A binder for this site has to cover a long, mostly helical surface on which greasy and aromatic side chains lie among charged ones, and burying the former without stranding the latter is a delicate job. The target is Activator of Hsp90 ATPase homologue 1/2-like C-terminal domain-containing protein, or possibly one domain of it.

Target sequence: MKNVTKMKILKPANEVFEAFIDPSKIGNFWFSSSSERWEQGKTVTLRYDEYDAQLDIEVMEVETNKKIVFQWGDGHIVTITLKELDTSSTIIEVTEEGFNENDDDFINQLIGNKEGWVYVLTCLKGYLEYGVNLRAALVK

The starting minibinder has 67 residues and meets the target with two helices: DKKIEKQIEAVKKAIEDFEEIMEALKEEAEKQAGGENLEPIYEIIQASKEQLNQAFEELIAYLEKKR

A model of the two together, with the target as the first chain:
Amino acid sequence: MKNVTKMKILKPANEVFEAFIDPSKIGNFWFSSSSERWEQGKTVTLRYDEYDAQLDIEVMEVETNKKIVFQWGDGHIVTITLKELDTSSTIIEVTEEGFNENDDDFINQLIGNKEGWVYVLTCLKGYLEYGVNLRAALVK
Amino acid sequence: DKKIEKQIEAVKKAIEDFEEIMEALKEEAEKQAGGENLEPIYEIIQASKEQLNQAFEELIAYLEKKR
Repeated sequence: MKNVTKMKILKPANEVFEAFIDPSKIGNFWFSSSSERWEQGKTVTLRYDEYDAQLDIEVMEVETNKKIVFQWGDGHIVTITLKELDTSSTIIEVTEEGFNENDDDFINQLIGNKEGWVYVLTCLKGYLEYGVNLRAALVK
Repeated sequence: DKKIEKQIEAVKKAIEDFEEIMEALKEEAEKQAGGENLEPIYEIIQASKEQLNQAFEELIAYLEKKR
């Protein structure tokens, strides 16, 4: 089963794309830092300094301004696609897949995943469109 | 037996619990925005809540079909 989350962001696709892959930007809406720019074939370490936590992702595919595919440590695959509607707006679509309906906590996994992506995209839109850091609401 | 009913109740509770998260986002916006951009940011947060609620209603409908 797949979990799909979408949002229209009133910015060009290159700004949406760079927000994820640029270590200087991701901390404004999501993880506090990433170890390097996301590039196809690399393992990138993502940190939540606020929780003294980190995890690795495997960057599987990067198509500049259009697509990012990466894998979580649990094997779930995330596909981020960017569809530029015009020079000032983009639809971001996040698809996570790998959920197994035979897992005892399958439904709780879907719940948490949808909440997580809606939250991340909300913070992303606030950051890119208005320059606010809404993720700060979670880290206190 | 009643596993599906417990799953439906978990989704319904998640809808309720997400309200606290949305309120926390609104409070953070108030601290940072200073009021001038506040209404558009509230609209972003409200639209995000509506997307989540719709997705969870669809999940409930999926579970109802498996009952």

All structures and outcomes here are model-based predictions, untested by experiment. Each variant mutates the incumbent, the best binder so far, and its mutations are kept only if it does better.

Q: In the binder, E28 (helix 1) rests on target A136 and A137, and I44 (helix 2) on target K125 and Y130. Does E28→K with I44→A weaken or strengthen the predicted association?

A: It weakens it greatly. K28 shifts to target L134, and A44 keeps only K125. Alanine is probably too short to cover the Y130 ring, though either mutation could be responsible.

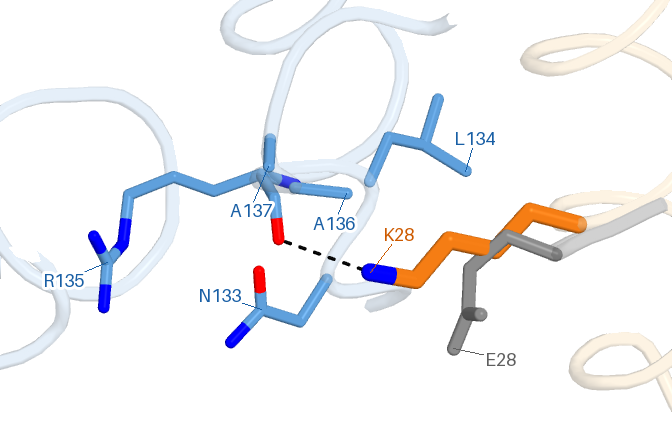
E28→K near target L134, A136 and A137, with the old side chain gray, the new one orange and target residues blue. Throughout, dashed lines are the polar contacts of just the one model drawn; the description keeps to bonds found in a majority of the models.

Q: Binder E28 lies against target A136 and A137, while K66, ending helix 2, forms a salt bridge with target E101. Is E28→Y with K66→Y a stronger or weaker predicted binder than the incumbent?

A: Much weaker. No reliable bound arrangement emerges, so the cause is uncertain, although tyrosine cannot supply the charge for that bridge.

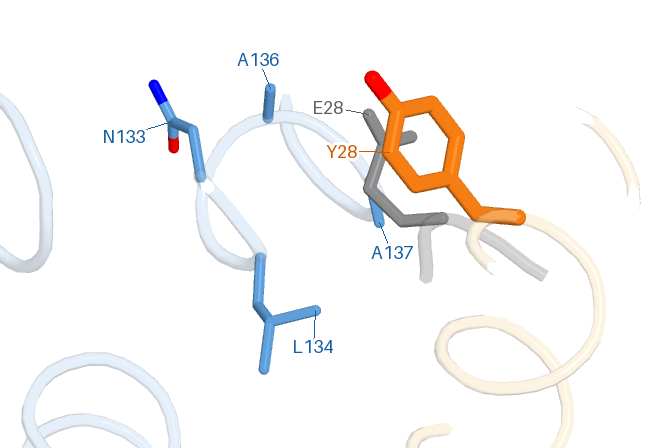
E28→Y near target L134, A136 and A137.

Q: Q32, late in helix 1, contacts target V132 and N133 and hydrogen-bonds to the N133 backbone; I45 in helix 2 grazes target T122. Would Q32→S with I45→T be a predicted upgrade?

A: No, a large downgrade. Neither new residue holds a steady contact, and binder N37 and I41 leave target Y130. Serine likely lacks the reach for glutamine's hydrogen bond.

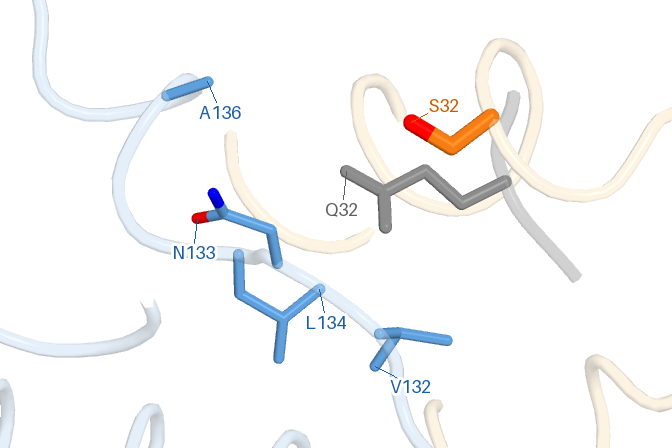
Q32→S near target V132 and N133.

Q: A14 in helix 1 brushes target I111 and E115. In helix 2, Q51 hydrogen-bonds to the target's K6 backbone, L59 meets target I107 and L110, and L63 meets I107. With A14→I, Q51→E, L59→I and L63→M, does predicted binding go down?

A: Yes, it drops sharply. The complex cannot be modelled with confidence, so no single mutation can be blamed.

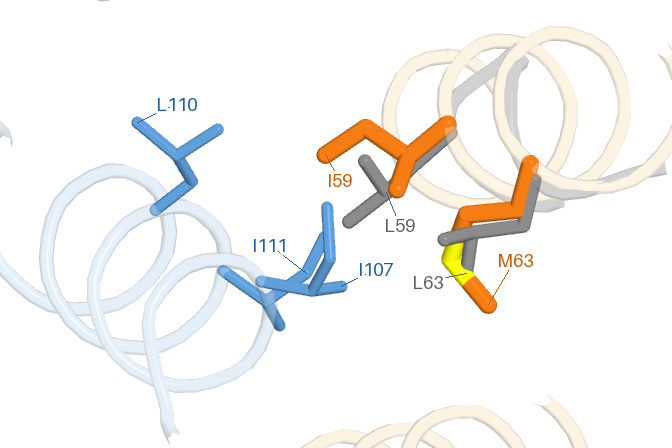
L59→I and L63→M near target I107, L110 and I111.

Q: Binder Q7 (helix 1) touches target I107, Q32 bonds to target N133, I44 covers target K125 and Y130, and A55 (helix 2) touches target K114. Do Q7→V, Q32→L, I44→E and A55→M weaken or strengthen the modelled association?

A: They weaken it severely, leaving no dependable pose. Leucine cannot make the side-chain hydrogen bond, and glutamate puts charge into a greasy contact; either might contribute.

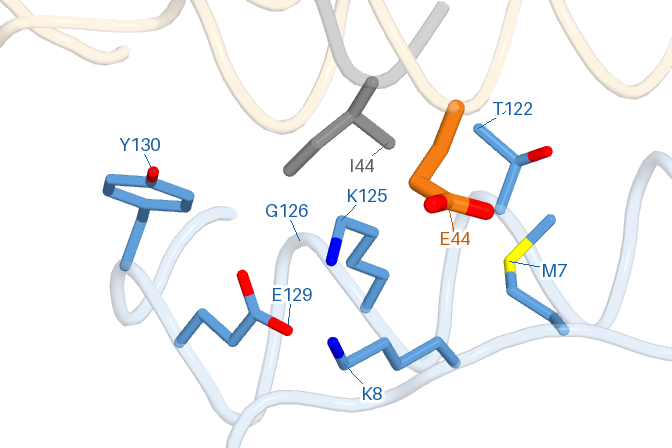
I44→E near target K125, E129 and Y130.

Q: A33, in the binder's loop, has no steady partner, and F56 in helix 2 lies against target I111, K114 and E115. Is A33→L with F56→M predicted to bind more strongly or more weakly?

A: More strongly, and it becomes the incumbent. M56 keeps I111 and K114 but leaves E115, while L33 still lacks a steady contact. Flexible methionine may fit beside isoleucine and the lysine's hydrocarbon stem better than a rigid ring, but the two mutations are not tried separately.

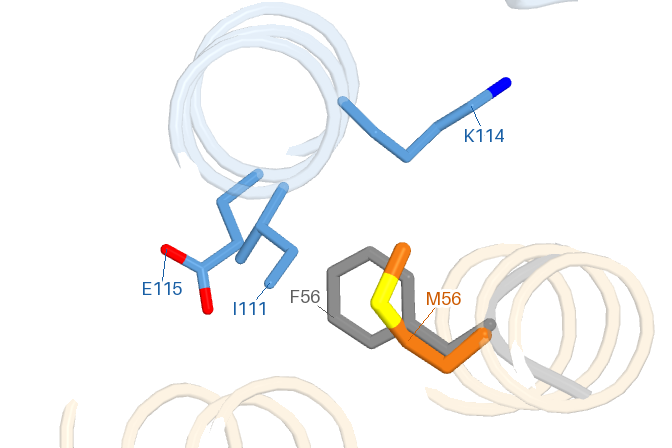
F56→M near target I111, K114 and E115.

Q: In helix 1, A24 grazes target A137, L25 contacts target Y119 and L134, and E28 target A136 and A137. Y62 in helix 2 skims target E101, F106 and I107. Would A24→R, L25→I, E28→D and Y62→F upgrade predicted binding?

A: No, they are a major downgrade. R24 still grazes A137, I25 trades Y119 for target A137 and L138, D28 loses A136, and F62 meets target M1. Branching at 25 or shortening at 28 may unsettle helix 1.

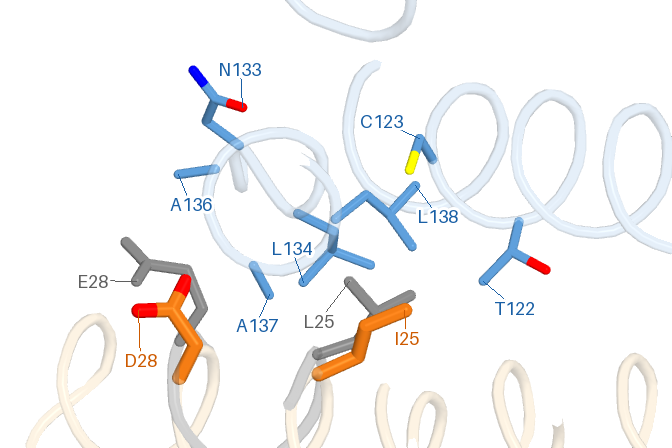
L25→I and E28→D near target L134, A136, A137 and L138.

Q: Along helix 2, I45 has no steady partner, L52 contacts target K114 and E115, Y62 skims target E101, F106 and I107, and L63 touches I107. With I45→L, L52→F, Y62→G and L63→F, does predicted binding fall?

A: No, it holds steady, and the incumbent stays. F52 and F63 keep their predecessors' partners, L45 brushes target T122 and L134, and G62 loses contact. The tyrosine seems dispensable here, unless gains mask its loss.

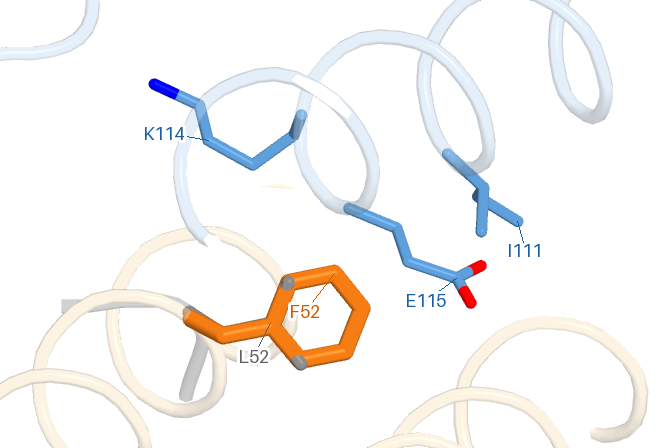
L52→F near target I111, K114 and E115.

Q: Binder Q7 touches target I107. At the start of helix 2, N37 has no steady partner and P40 meets target Y130; L52 contacts target K114 and E115. Do Q7→E, N37→A, P40→A and L52→F weaken or strengthen the predicted association?

A: They strengthen it, and all four join L33 and M56 in the new incumbent. E7 and F52 keep the same partners, both alanines touch Y130, and binder I21, L25 and E28 gain contacts. Alanine may steady the helix against the ring. F52 also appeared in a neutral variant, so its share is unclear.

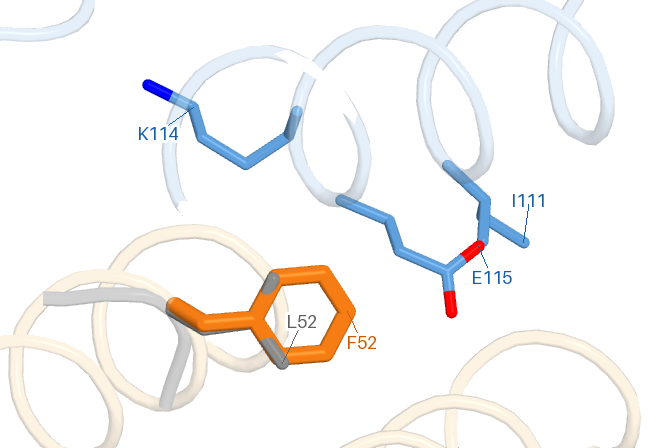
L52→F beside target I111, K114 and E115.

Q: In helix 1, E7 touches target I107 and A29 grazes target L134. I44 covers target K125 and Y130, and Q51 bonds to the target's K6 backbone. Is E7→K, A29→L, I44→V and Q51→K a stronger or weaker combination in the model?

A: Far weaker. K7 keeps I107 and L29 settles on L134, but V44 loses Y130 and K51 loses the hydrogen bond. As with alanine, a shortened residue 44 misses the ring, a plausible part of the cost.

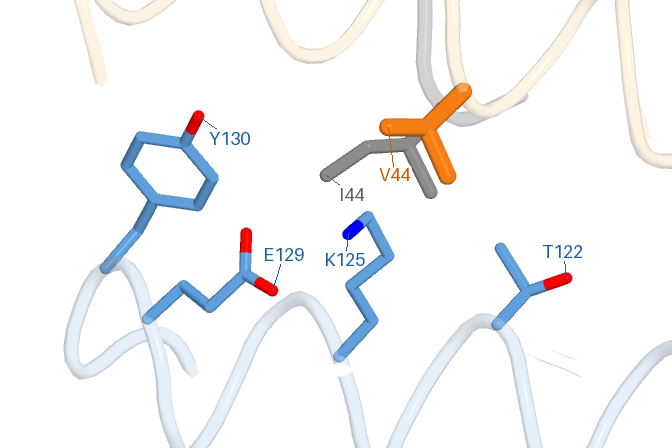
I44→V near target K125 and Y130.

Q: Binder E7 touches target I107, V11 (helix 1) meets target I111, A14 brushes I111, and S48 (helix 2) hydrogen-bonds to target T122. Would E7→I, V11→M, A14→L and S48→V be an expected upgrade?

A: No, a steep downgrade, with no trustworthy pose. All four add hydrophobic bulk, so crowding is possible, but there are no contacts to confirm it.

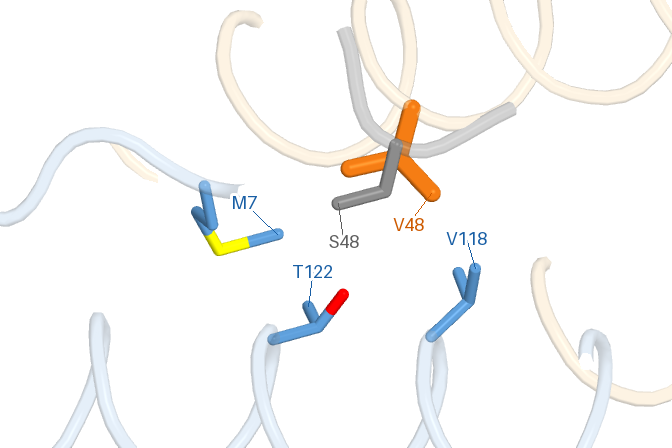
S48→V near target M7, V118 and T122.

Q: Binder E7 touches target I107, F18 (helix 1) target E115 and V118, and L59 target I107 and L110; Q32 bonds to the target's N133 backbone. With E7→Q, F18→Y, Q32→N and L59→F, does computed binding go down?

A: Yes, it drops, though less drastically than in the earlier losses. Q7 keeps I107, and Y18 adds a hydrogen bond to the target's Y119 backbone. However, N32 loses its bond, and F59 exchanges I107 for target I111 and K114. The shorter amide, like serine, apparently cannot reach N133.

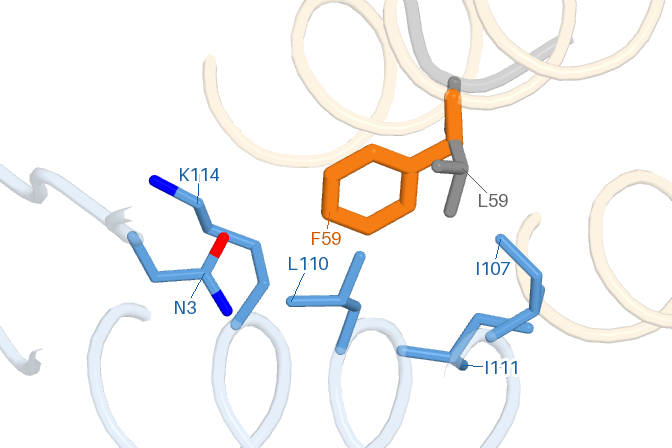
L59→F near target I107, L110, I111 and K114.

Q: Binder L25 contacts target Y119, T122 and L134, while K65 in helix 2 has no steady partner. Does L25→A with K65→A weaken or strengthen the predicted association?

A: Neither, so the incumbent stays. A25 only skims target L134 and A137, and A65 remains without a partner. Binder M22 now meets Y119, perhaps compensating for the missing leucine.

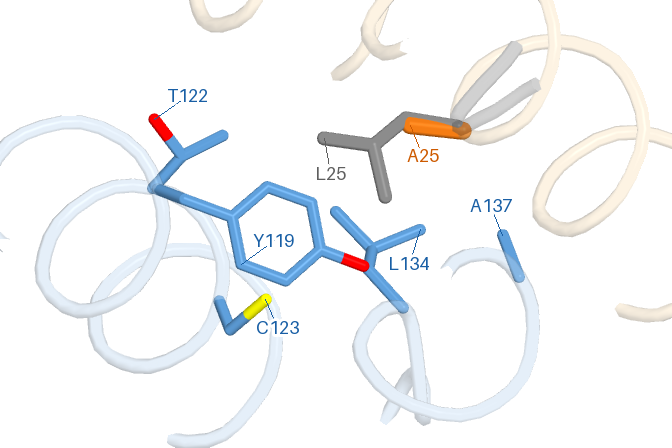
L25→A near target Y119, T122 and L134.

Q: I41 in helix 2 rests on target Y130, and S48 hydrogen-bonds to target T122. Is I41→V with S48→G a stronger or weaker predicted binder?

A: Neither; it is about on par and is not kept. V41 retains Y130 and adds target L134, while G48 merely brushes target V118 and T122. Binder I45, Q51 and F52 gain contacts, suggesting that closer seating of helix 2 offsets the lost bond.

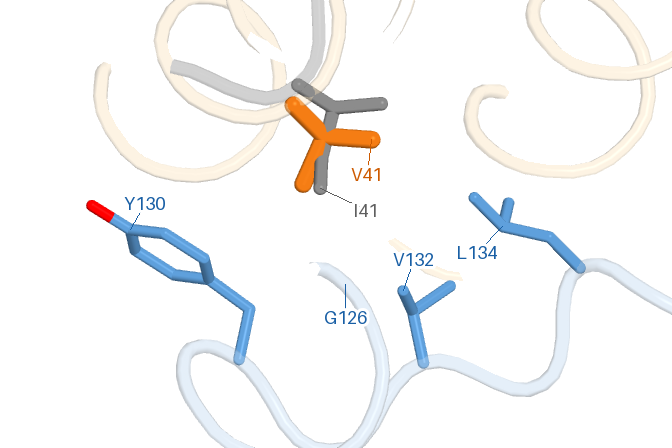
I41→V near target Y130 and L134.

Q: Binder E28 contacts target L134, A136 and A137, and K31 (helix 1) sits near the like charge of target K140. I41 rests on target Y130, and S48 bonds to target T122. Would E28→N, K31→D, I41→W and S48→W upgrade modelled binding?

A: No, they downgrade it heavily. N28 loses A136, and D31 finds no partner. W41 leaves Y130 for target T122, G126 and L134, while W48 spreads over target T5, K6, M7, V118 and L121. The large rings may displace the binder, since Q32 loses its hydrogen bond and A40 leaves Y130.

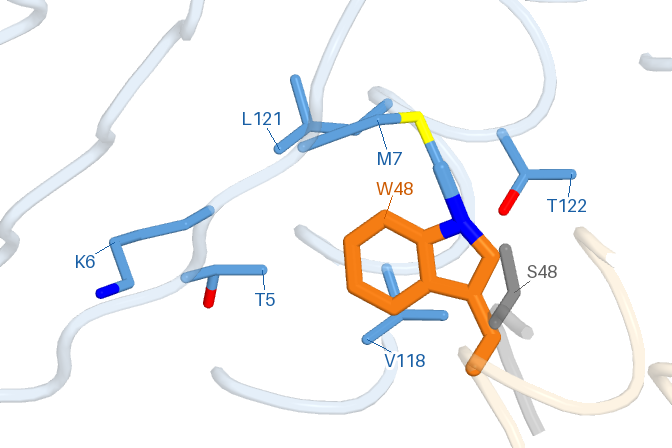
S48→W near target T5, K6, M7, V118 and L121.

Q: Binder L25 lies against target Y119, T122 and L134, and I41 against target Y130. With L25→A and I41→V together, does predicted binding decline?

A: No, it stays level, and the incumbent is unchanged. V41 touches Y130 and L134, A25 makes only glancing contacts, and binder M22 again picks up Y119. Both positions appear to tolerate these smaller hydrophobic residues.

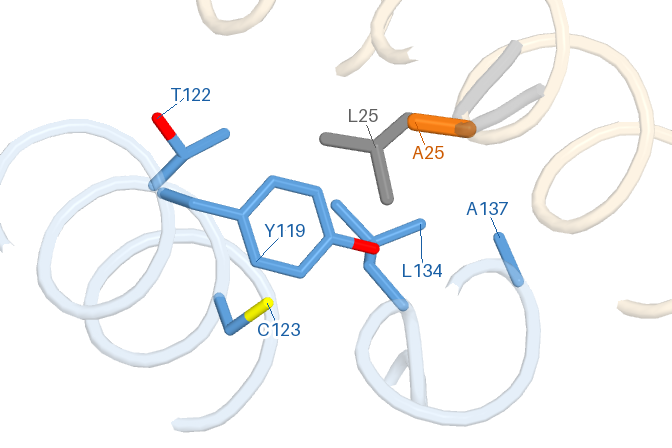
L25→A beside target Y119, L134 and A137.

Q: Binder A14 brushes target I111, I44 covers target K125 and Y130, S48 bonds to target T122, and M56 meets target I111 and K114. Do A14→L, I44→N, S48→Q and M56→S weaken or strengthen the computed association?

A: They weaken it greatly. L14 reaches target I107 and I111, N44 hydrogen-bonds to T122, and Q48 to the target's K6 backbone. Yet binder residues 41 and 44 leave Y130, and S56 has no steady contact. The new polar bonds probably cannot repay the lost hydrophobic cover.

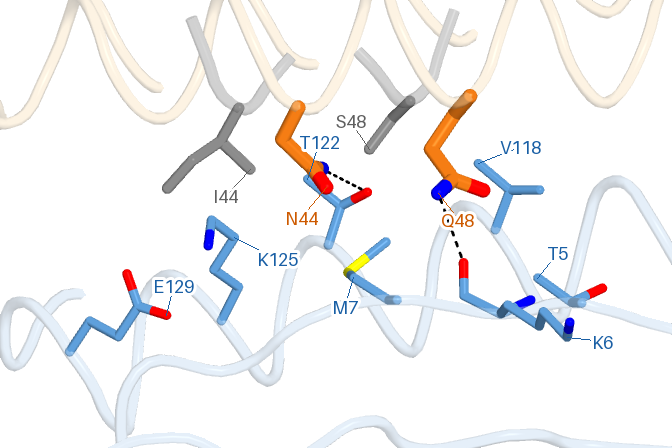
I44→N and S48→Q near target K6, M7, T122 and K125.

Q: In helix 1, E27 has no steady partner, E28 contacts target L134, A136 and A137, and A29 grazes L134. M56 meets target I111 and K114. Is E27→Y, E28→K, A29→L and M56→A a stronger or weaker predicted combination?

A: Much weaker. Y27 finds no partner, K28 hydrogen-bonds to the backbone of target A137 and V139, L29 meets L134, and A56 only grazes I111. The shrunken residue 56 may matter, as may placing a lysine near target K140.

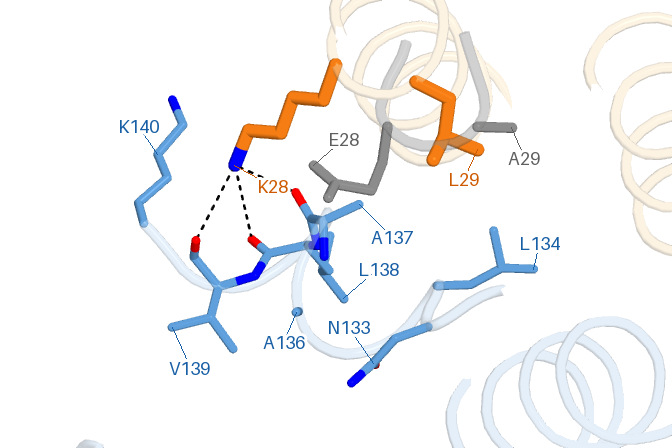
E28→K and A29→L near target L134, A137, V139 and K140.

The best design overall carries Q7→E, A33→L, N37→A, P40→A, L52→F and F56→M. It is predicted to bind far better than the start, with a confidently modelled interface.

Final sequence: DKKIEKEIEAVKKAIEDFEEIMEALKEEAEKQLGGEALEAIYEIIQASKEQFNQAMEELIAYLEKKR

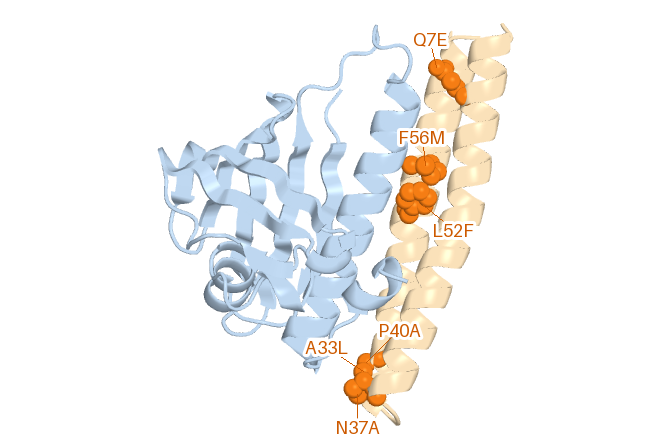
The final complex, with the target pale blue, the binder pale orange and side chains that differ from the start as orange spheres.

What this target wants must be inferred from mutations made in groups. The predictions favor hydrophobic cover in two regions. Target Y130 takes binder I44, supported by A37, A40 and isoleucine or valine at 41. Target I107, L110, I111 and K114 take binder V11, M56 and L59, with F18 and F52 alongside at target E115.

At the target's V132 to A137 stretch, the predictions favor binder Q32, long enough to hydrogen-bond to the backbone, and E28. Binder Q51 supplies another backbone bond at target K6. Every variant replacing one of these three fares worse. Position 48 suits a small residue, serine or glycine, and position 25 accepts leucine or alanine.

The predictions argue against shorter or polar residues at 44, very small ones at 56, and added bulk at 14 or 48, even where such mutations bring new contacts.